The target was ubiquitin-related modifier 1 from Vairimorpha: MIVKFSGSSDTTLNNKSYTMHNLKSVRDVFIQIHKDITVEFTNADGSIKDGVLCLLDDSDWELTNCYESDIKNVHTITLINTIHGG

The starting binder was a nanobody, numbered here sequentially along its chain: QVQLVESGGGLVQPGGSLRLSCAASGFPFHDYLFSWVRQAPGEGFEWVSSIDYDGSTRDGDSAKGRFTTSRDDAKNTLYLQMSNLQPEDTGVYYCATWRRYDGHPSKTSWGQGTQVTVSS

This is the structural model for those sequences.
Amino acid sequence: MIVKFSGSSDTTLNNKSYTMHNLKSVRDVFIQIHKDITVEFTNADGSIKDGVLCLLDDSDWELTNCYESDIKNVHTITLINTIHGG
Amino acid sequence: QVQLVESGGGLVQPGGSLRLSCAASGFPFHDYLFSWVRQAPGEGFEWVSSIDYDGSTRDGDSAKGRFTTSRDDAKNTLYLQMSNLQPEDTGVYYCATWRRYDGHPSKTSWGQGTQVTVSS
């Protein structure tokens, strides 16, 4: 599984892909992002931050019920920060 | 129902300009935040800009100095004025809207996208 970012204040994130292995849920992916990559998009408990879009294989995660989405066959998760300040 | 319809895309030469529109319906427009995002062929999505309900904007790195985001609450329309377009600006441009929920913004809808092609 690949994770990508856009709209980050750290511009080095906006052009990179991060590989993740053996994660069972969206929540676990978001926990690992916070722990290992950046605190900008997700919280330590695996919740998504305000103003962040989540795409699963370029589809809005809300179509598959957000945190309840089955990621077994998802190849790419993209997080886009679209609200700064707010 | 919340609906967003993007328009104004097309084919333009490098250095050219386009004005994209996002017509909104089904919600009280002035209470909502808006963002432009884009997707180039074979690439992921990129945040372009955002606009708050008071008209304050934030621009992504690729938009700074070239793109201007605005809103017309009387017409329920969001705009993206693009100038000095380059081939790397080619892609499908989407508008997304946000609603505050319990004091926090929450995304509520995407449009279908409008194609922008910059080619000589």

All structures and binding outcomes described here were computed, not measured.

When the binder underwent S50→N in CDR2 and R100→S in CDR3, its complex with the target was predicted to form less readily. Neither the starting design nor this variant settled into a reliable pose, so no contact could explain the decline. The starting design remained the baseline, the best design so far and the parent of each new variant.

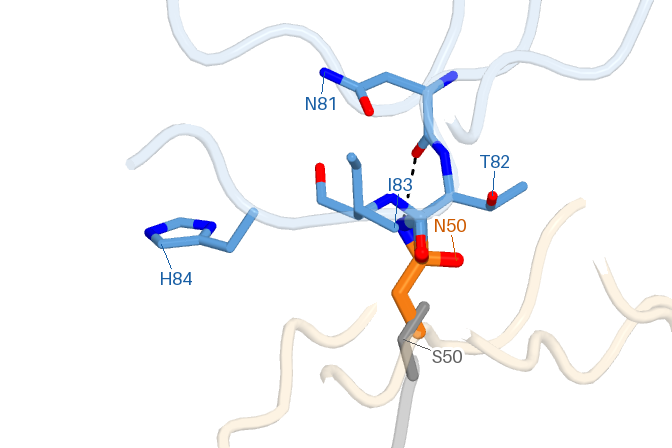
Binder S50→N beside target N81, T82, I83 and H84, with the old side chain in gray, the new one in orange and the target's residues in blue. Throughout, dashed lines are the polar contacts of just the one model drawn; the description keeps to bonds found in a majority of the models.

From what the model said, K107→D in CDR3 likely diminished binding. The swap turned a long, positive side chain into a short, negative one. That might be unwelcome near an acidic part of the target, but the pose was too uncertain to tell.

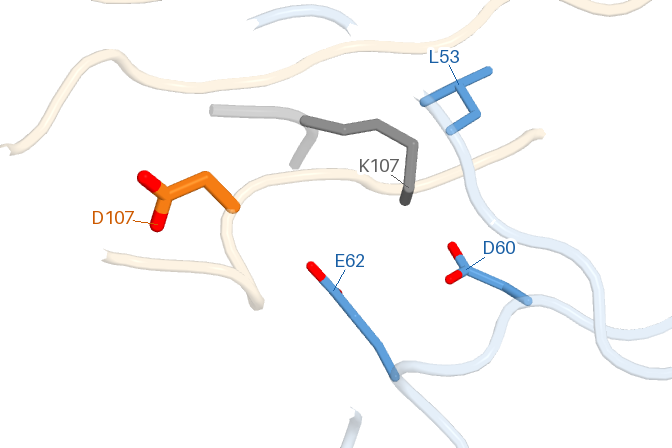
Binder K107→D with target L53, D60 and E62.

The predicted outcome of S50→P with R58→Y, both in CDR2, was a loss of binding. Proline removed a hydroxyl and restricted the backbone, while tyrosine replaced a positive charge with an aromatic ring. Without a dependable pose, neither could be singled out.

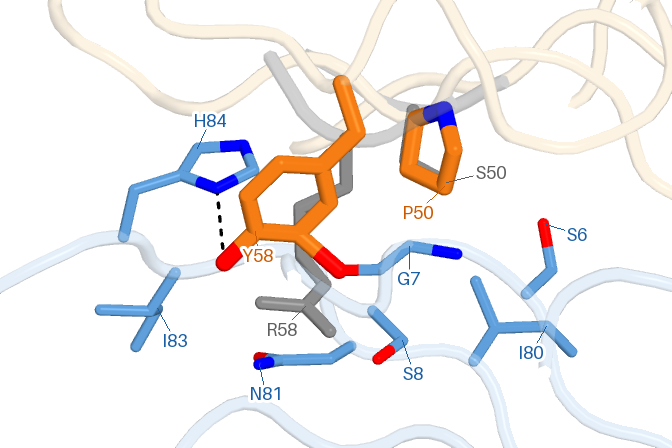
Binder S50→P and R58→Y near target S6, G7, S8, I80, N81, I83 and H84, with the old binder laid onto the new pose.

For the variant with S35→Y in CDR1 and S50→G, computed affinity fell relative to the baseline. One small serine became a bulky ring and the other lost its side chain altogether. The binder's placement on the target remained unresolved.

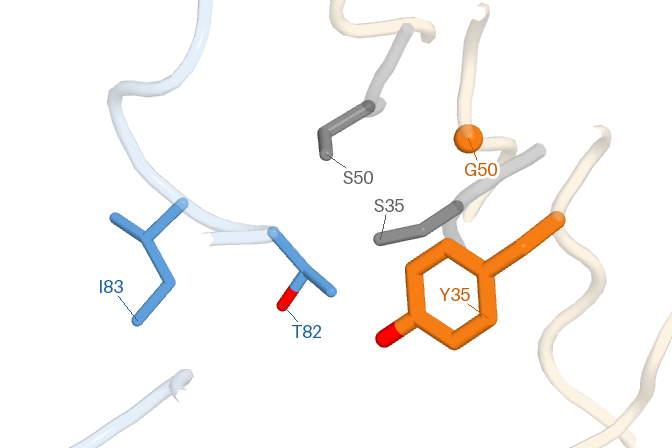
Binder S35→Y and S50→G with target T82 and I83.

When S35→T and S50→H were applied, predicted binding went down. Threonine kept a hydroxyl while adding a methyl group, and histidine added considerably more bulk. Again there were no trustworthy contacts to interpret.

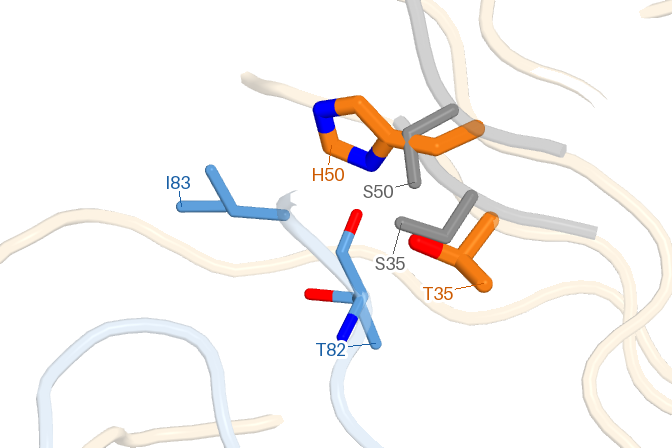
Binder S35→T and S50→H with target T82 and I83.

The model's verdict on W98→F with H104→N, both in CDR3, was that binding held steady. A smaller aromatic ring and a small neutral amide left the pose as uncertain as before, and the pair was not kept.

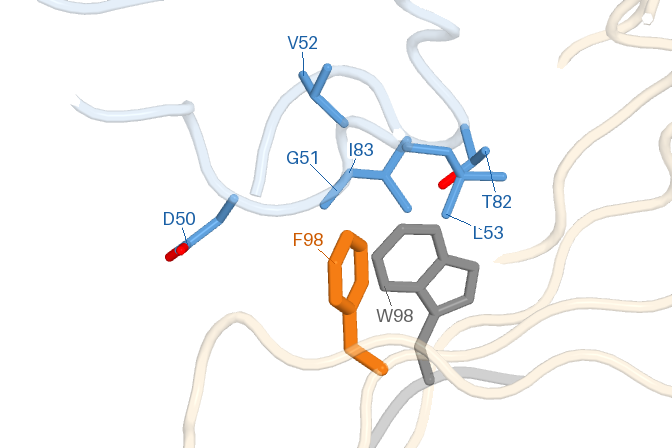
Binder W98→F among target D50, G51, V52, L53, T82 and I83.

With S50→R and K107→L, the complex was expected to form less readily. No clear pose emerged. Every variant that replaced binder S50 had now fared worse, which hinted that serine suited the position, although each had carried a second swap.

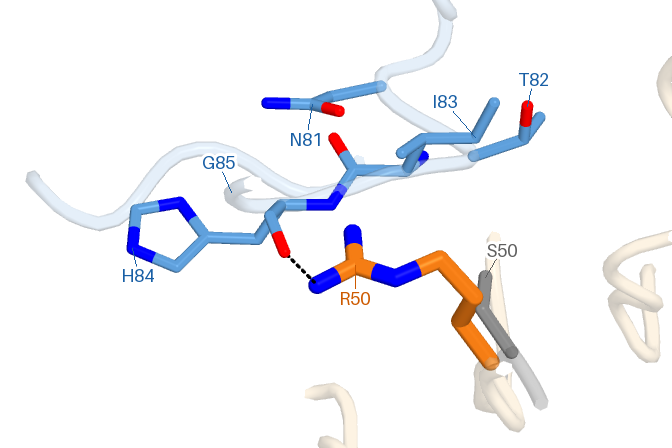
Binder S50→R beside target N81, T82, I83, H84 and G85.

According to the model, H104→D likely weakened binding. This single swap put a negative charge in CDR3, but the structure was too uncertain to show why that hurt. The starting design was still the baseline.

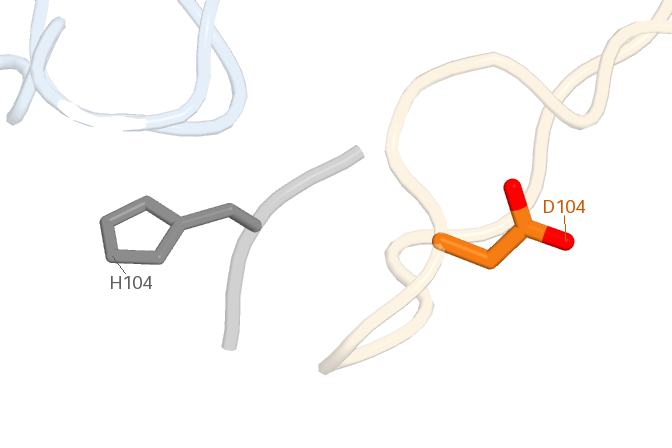
Binder H104→D, with the old binder laid onto the new pose and no target residue close enough to draw.

The computed outcome of H104→Q with P105→Y was a large gain in binding, and this variant became the baseline. The binder now took up a defined pose, yet neither new residue touched the target consistently, so direct contacts did not explain the gain. Perhaps the pair reshaped CDR3 and let other residues engage. In this pose, binder W98 lay against target D50, G51 and I83, while binder T108 reached target L53, D60 and E62.

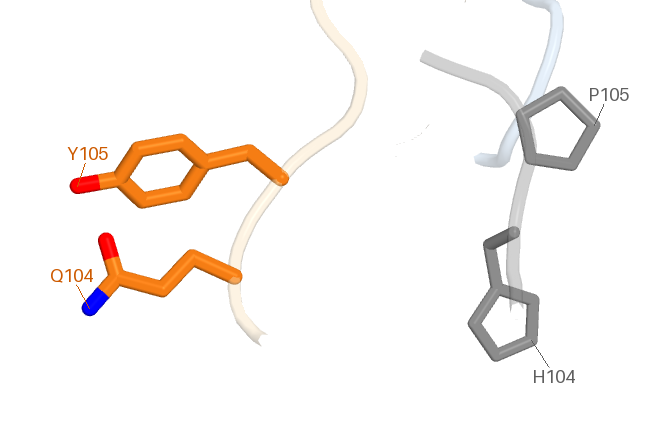
Binder H104→Q and P105→Y, with the old binder laid onto the new pose and no target residue near enough to show.

For the Q104→H and T108→H variant, predicted affinity stayed about level. Binder H104 made a hydrogen bond to target D50, where glutamine had held no lasting contact. Like the threonine before it, binder H108 packed against target L53 and hydrogen-bonded to D60 and E62, though it traded a backbone bond to E62 for packing there.

Elsewhere, binder W98 shifted from target D50 toward V52 and L53, and binder W110 bonded to target D60. However, binder W47 lost its packing against target G85, and binder R58 its packing against target I83. The gains and losses seemed to cancel, and the baseline stood.

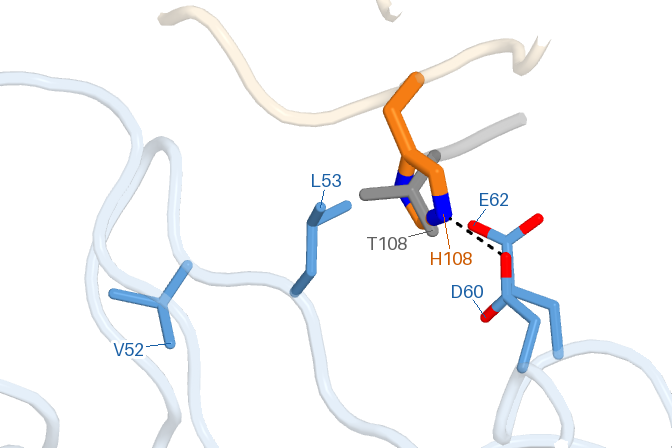
Binder T108→H with target V52, L53, D60 and E62.

When W98→L and T108→H were applied, modelled binding went down. The smaller leucine touched target G51 and L53 but gave up the tryptophan's contacts with D50 and I83. Binder H108 found no regular partner, so the threonine's bonds to target D60 and E62 went unreplaced. Binder W110 gained a bond to target D60, but binder R100 lost its salt bridge with target D50, and binder W47 and R58 loosened their hold on the target's tail. The pair was set aside.

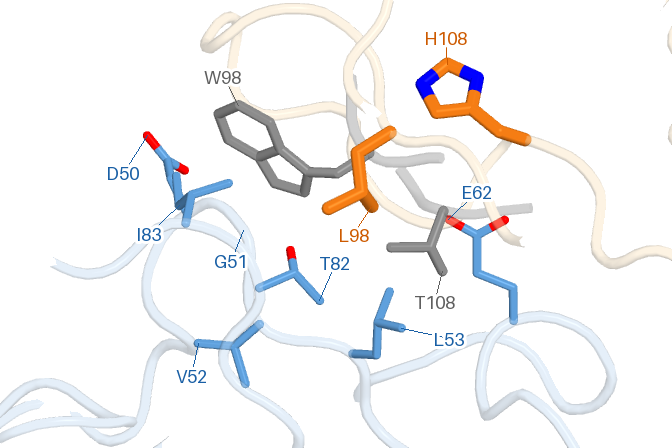
Binder W98→L and T108→H among target D50, G51, V52, L53, E62, T82 and I83.

The predicted verdict on S50→D alone was much worse binding. Binder S50 had hydrogen-bonded to the backbone of target T82, and with aspartate there the reliable pose vanished. A serine hydroxyl can donate a hydrogen bond, whereas a charged carboxylate cannot and is costly to bury. Together with the earlier swaps here, this suggested a snug site suited to a small, neutral hydroxyl.

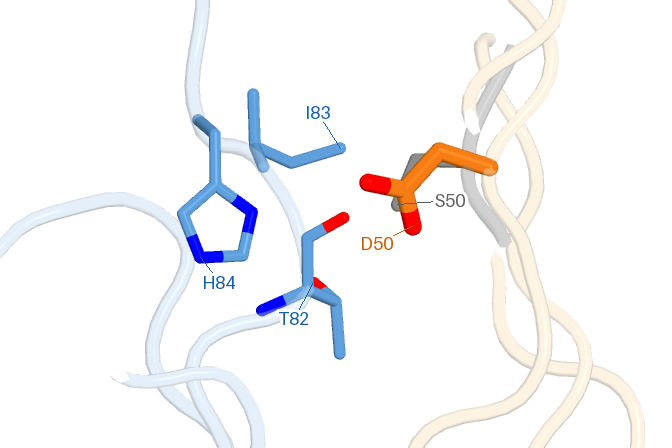
Binder S50→D beside target T82, I83 and H84.

When the binder underwent A96→L at the base of CDR3, the complex was predicted to form more readily. Alanine had only grazed target L53, whereas leucine packed against it, and binder W98 joined it there. Binder W47 moved from target I80 to G86, and binder R58 bonded to the backbone of target G85. Better hydrophobic cover of L53 plausibly outweighed the contacts that binder W98 and R100 lost with target D50. This variant became the baseline.

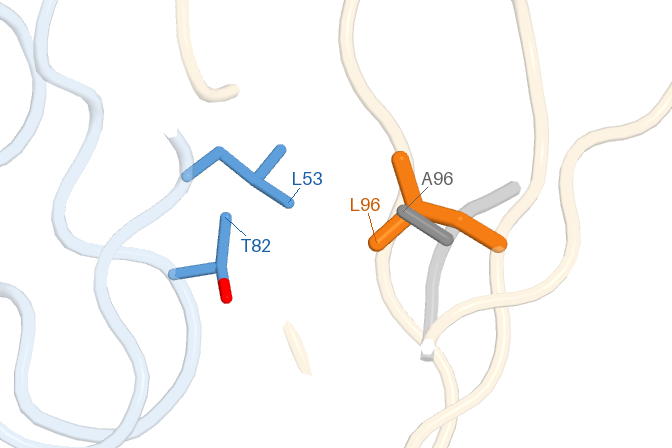
Binder A96→L with target L53 and T82.

From what the model said, Y105→L likely diminished binding. In the current baseline, binder Y105 had come to rest against target D50, I83 and H84, with a backbone hydrogen bond to D50. Leucine kept only the I83 contact, and binder L33 lost its own packing on that residue. In this loop arrangement, the broad ring apparently spanned a surface that leucine could not, so tyrosine stayed.

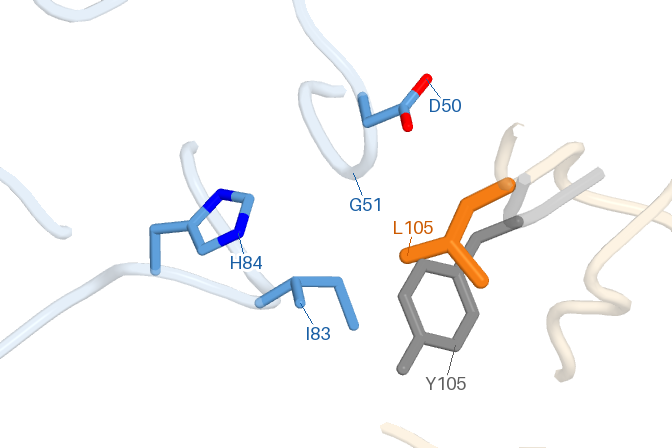
Binder Y105→L with target D50, G51, I83 and H84.

The expected outcome of L33→A in CDR1 with L96→Q was a loss of binding. Binder L33 had packed against target I83, which alanine scarcely reached. Glutamine still lay against target L53, but brought a polar amide to a nonpolar partner. Binder W110 also lost contact with target L55, while binder R58 replaced W47 against target G85. Either swap could have weakened the hydrophobic packing, and neither was kept.

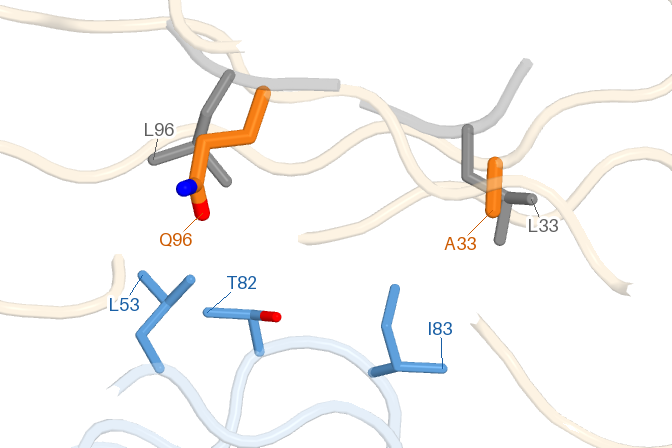
Binder L33→A and L96→Q with target L53, T82 and I83.

For W98→L with T108→H, now made on the baseline carrying L96, computed affinity rose. Binder W98 had touched target G51, L53 and I83 and hydrogen-bonded to T82, and leucine kept only the I83 contact. Binder H108 retained the threonine's packing on target L53 while adding both packing and a hydrogen bond at T82. Binder W47 gained contacts with target S6 and I80, although binder L33 slipped off target I83 and binder L96 off target L53.

The pair was carried forward. It had lowered predicted binding when position 96 was alanine, so its value depended on that neighbor. Possibly L96 altered the packing enough for histidine to take over the tryptophan's role at target T82.

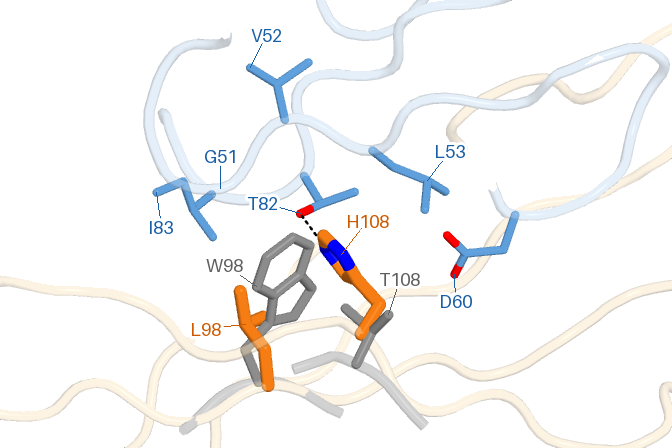
Binder W98→L and T108→H among target G51, V52, L53, D60, T82 and I83.

When Y32→R in CDR1 and R58→W were applied, predicted binding stayed essentially flat. Binder position 32 made no persistent contact with either side chain. Tryptophan preserved the arginine's packing on target H84 and extended it to G85, and binder W47 also reached H84. The extra contact brought no clear benefit, so the baseline was unchanged.

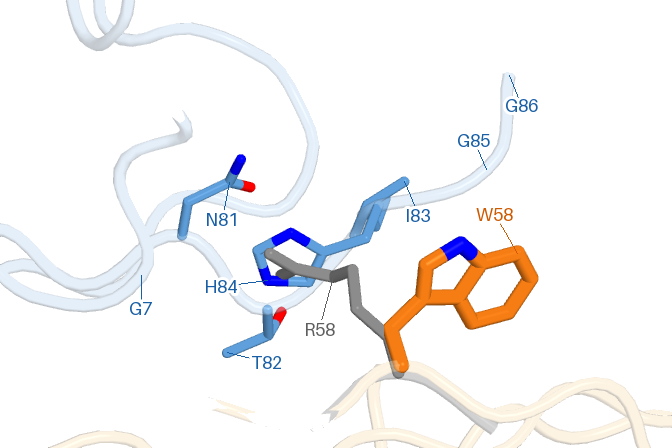
Binder R58→W near target G7 and the stretch from N81 to G86.

The model's verdict on Q104→G with Y105→P was improved binding, and the variant became the baseline. Binder Q104 had only brushed target D50, and glycine held no contact. Position 105 changed partners entirely, as the tyrosine had lain against target D50 and I83 but the proline packed against target W61, C66 and Y67. Binder R99 gained a salt bridge with target E62, and binder L33 returned to target I83.

Proline rings sit well against aromatic side chains, and a flexible glycine next door may have let the loop turn toward them. The starting design also had P105, so proline alone was evidently not enough.

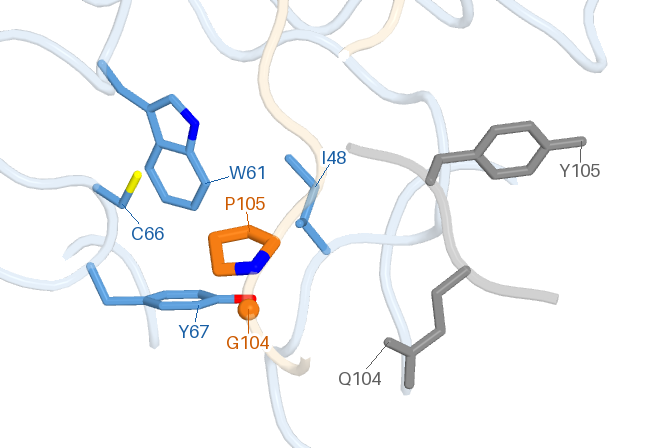
Binder Q104→G and Y105→P near target I48, W61, C66 and Y67, with the old binder laid onto the new pose.

With L98→S and R99→Y, the complex was predicted to form far less readily. Serine made a hydrogen bond to target T82 but abandoned the leucine's packing on G51 and I83. Tyrosine lost the arginine's salt bridge with target E62 and found no stable contact in return. Binder R58 also lost its bond to the backbone of target G85. A hydrophobic contact and a charge pair had gone together, so their shares of the loss could not be separated.

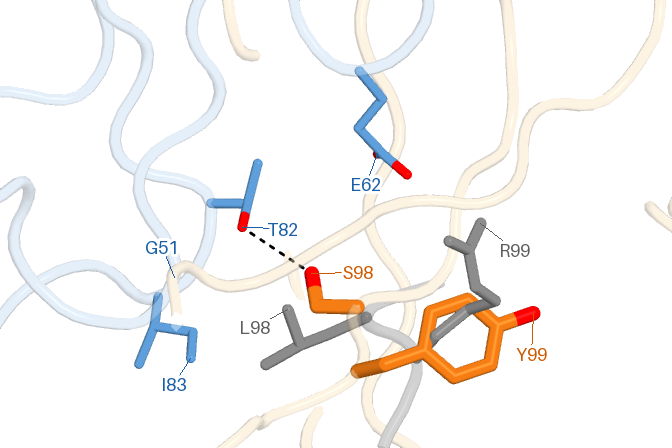
Binder L98→S and R99→Y with target G51, E62, T82 and I83.

The best design overall was therefore the baseline reached with Q104→G and Y105→P. It differed from the start by A96→L, W98→L, H104→G and T108→H, with far better predicted binding and a confidently modelled interface.

Its sequence was: QVQLVESGGGLVQPGGSLRLSCAASGFPFHDYLFSWVRQAPGEGFEWVSSIDYDGSTRDGDSAKGRFTTSRDDAKNTLYLQMSNLQPEDTGVYYCLTLRRYDGGPSKHSWGQGTQVTVSS

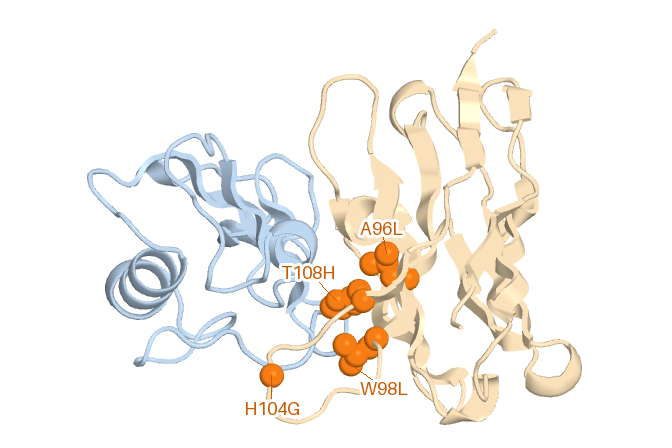
The whole final complex, with the target in pale blue, the binder in pale orange and the side chains that differ from the start as orange spheres.

Taken together, the predictions favored hydrophobic cover for target I83, L53 and L55. Binder L33 and L98 packed against I83, binder H108 and framework W110 against L53, and W110 and framework F45 against L55. Binder W47 lay against target S6, G7 and I80. Leucine was favored at binder position 96, although it no longer contacted the target in the best design, and L98 with H108 helped only in its presence.

Along the target's tail, the predictions favored hydrogen-bonding side chains. Binder S35 and S50 bonded to the backbone of T82, binder H108 also bonded to T82, and binder R58 reached the backbone of T82, I83 and G85, though tryptophan was tolerated at 58 in one paired swap. The target's acidic residues were met by donors or positive charge, with binder R99 at E62, Y101 and S106 at D50, W110 at D60, and Q39 at D58. Binder G104 with P105 was the favored way to reach the aromatic patch at target W61 and Y67.

The predictions disfavored replacing binder S50, and aspartate was worse at each of binder positions 50, 104 and 107. They also went against paired swaps that stripped hydrophobic bulk from L33 and L96, or removed both the packing of L98 and the charge of R99.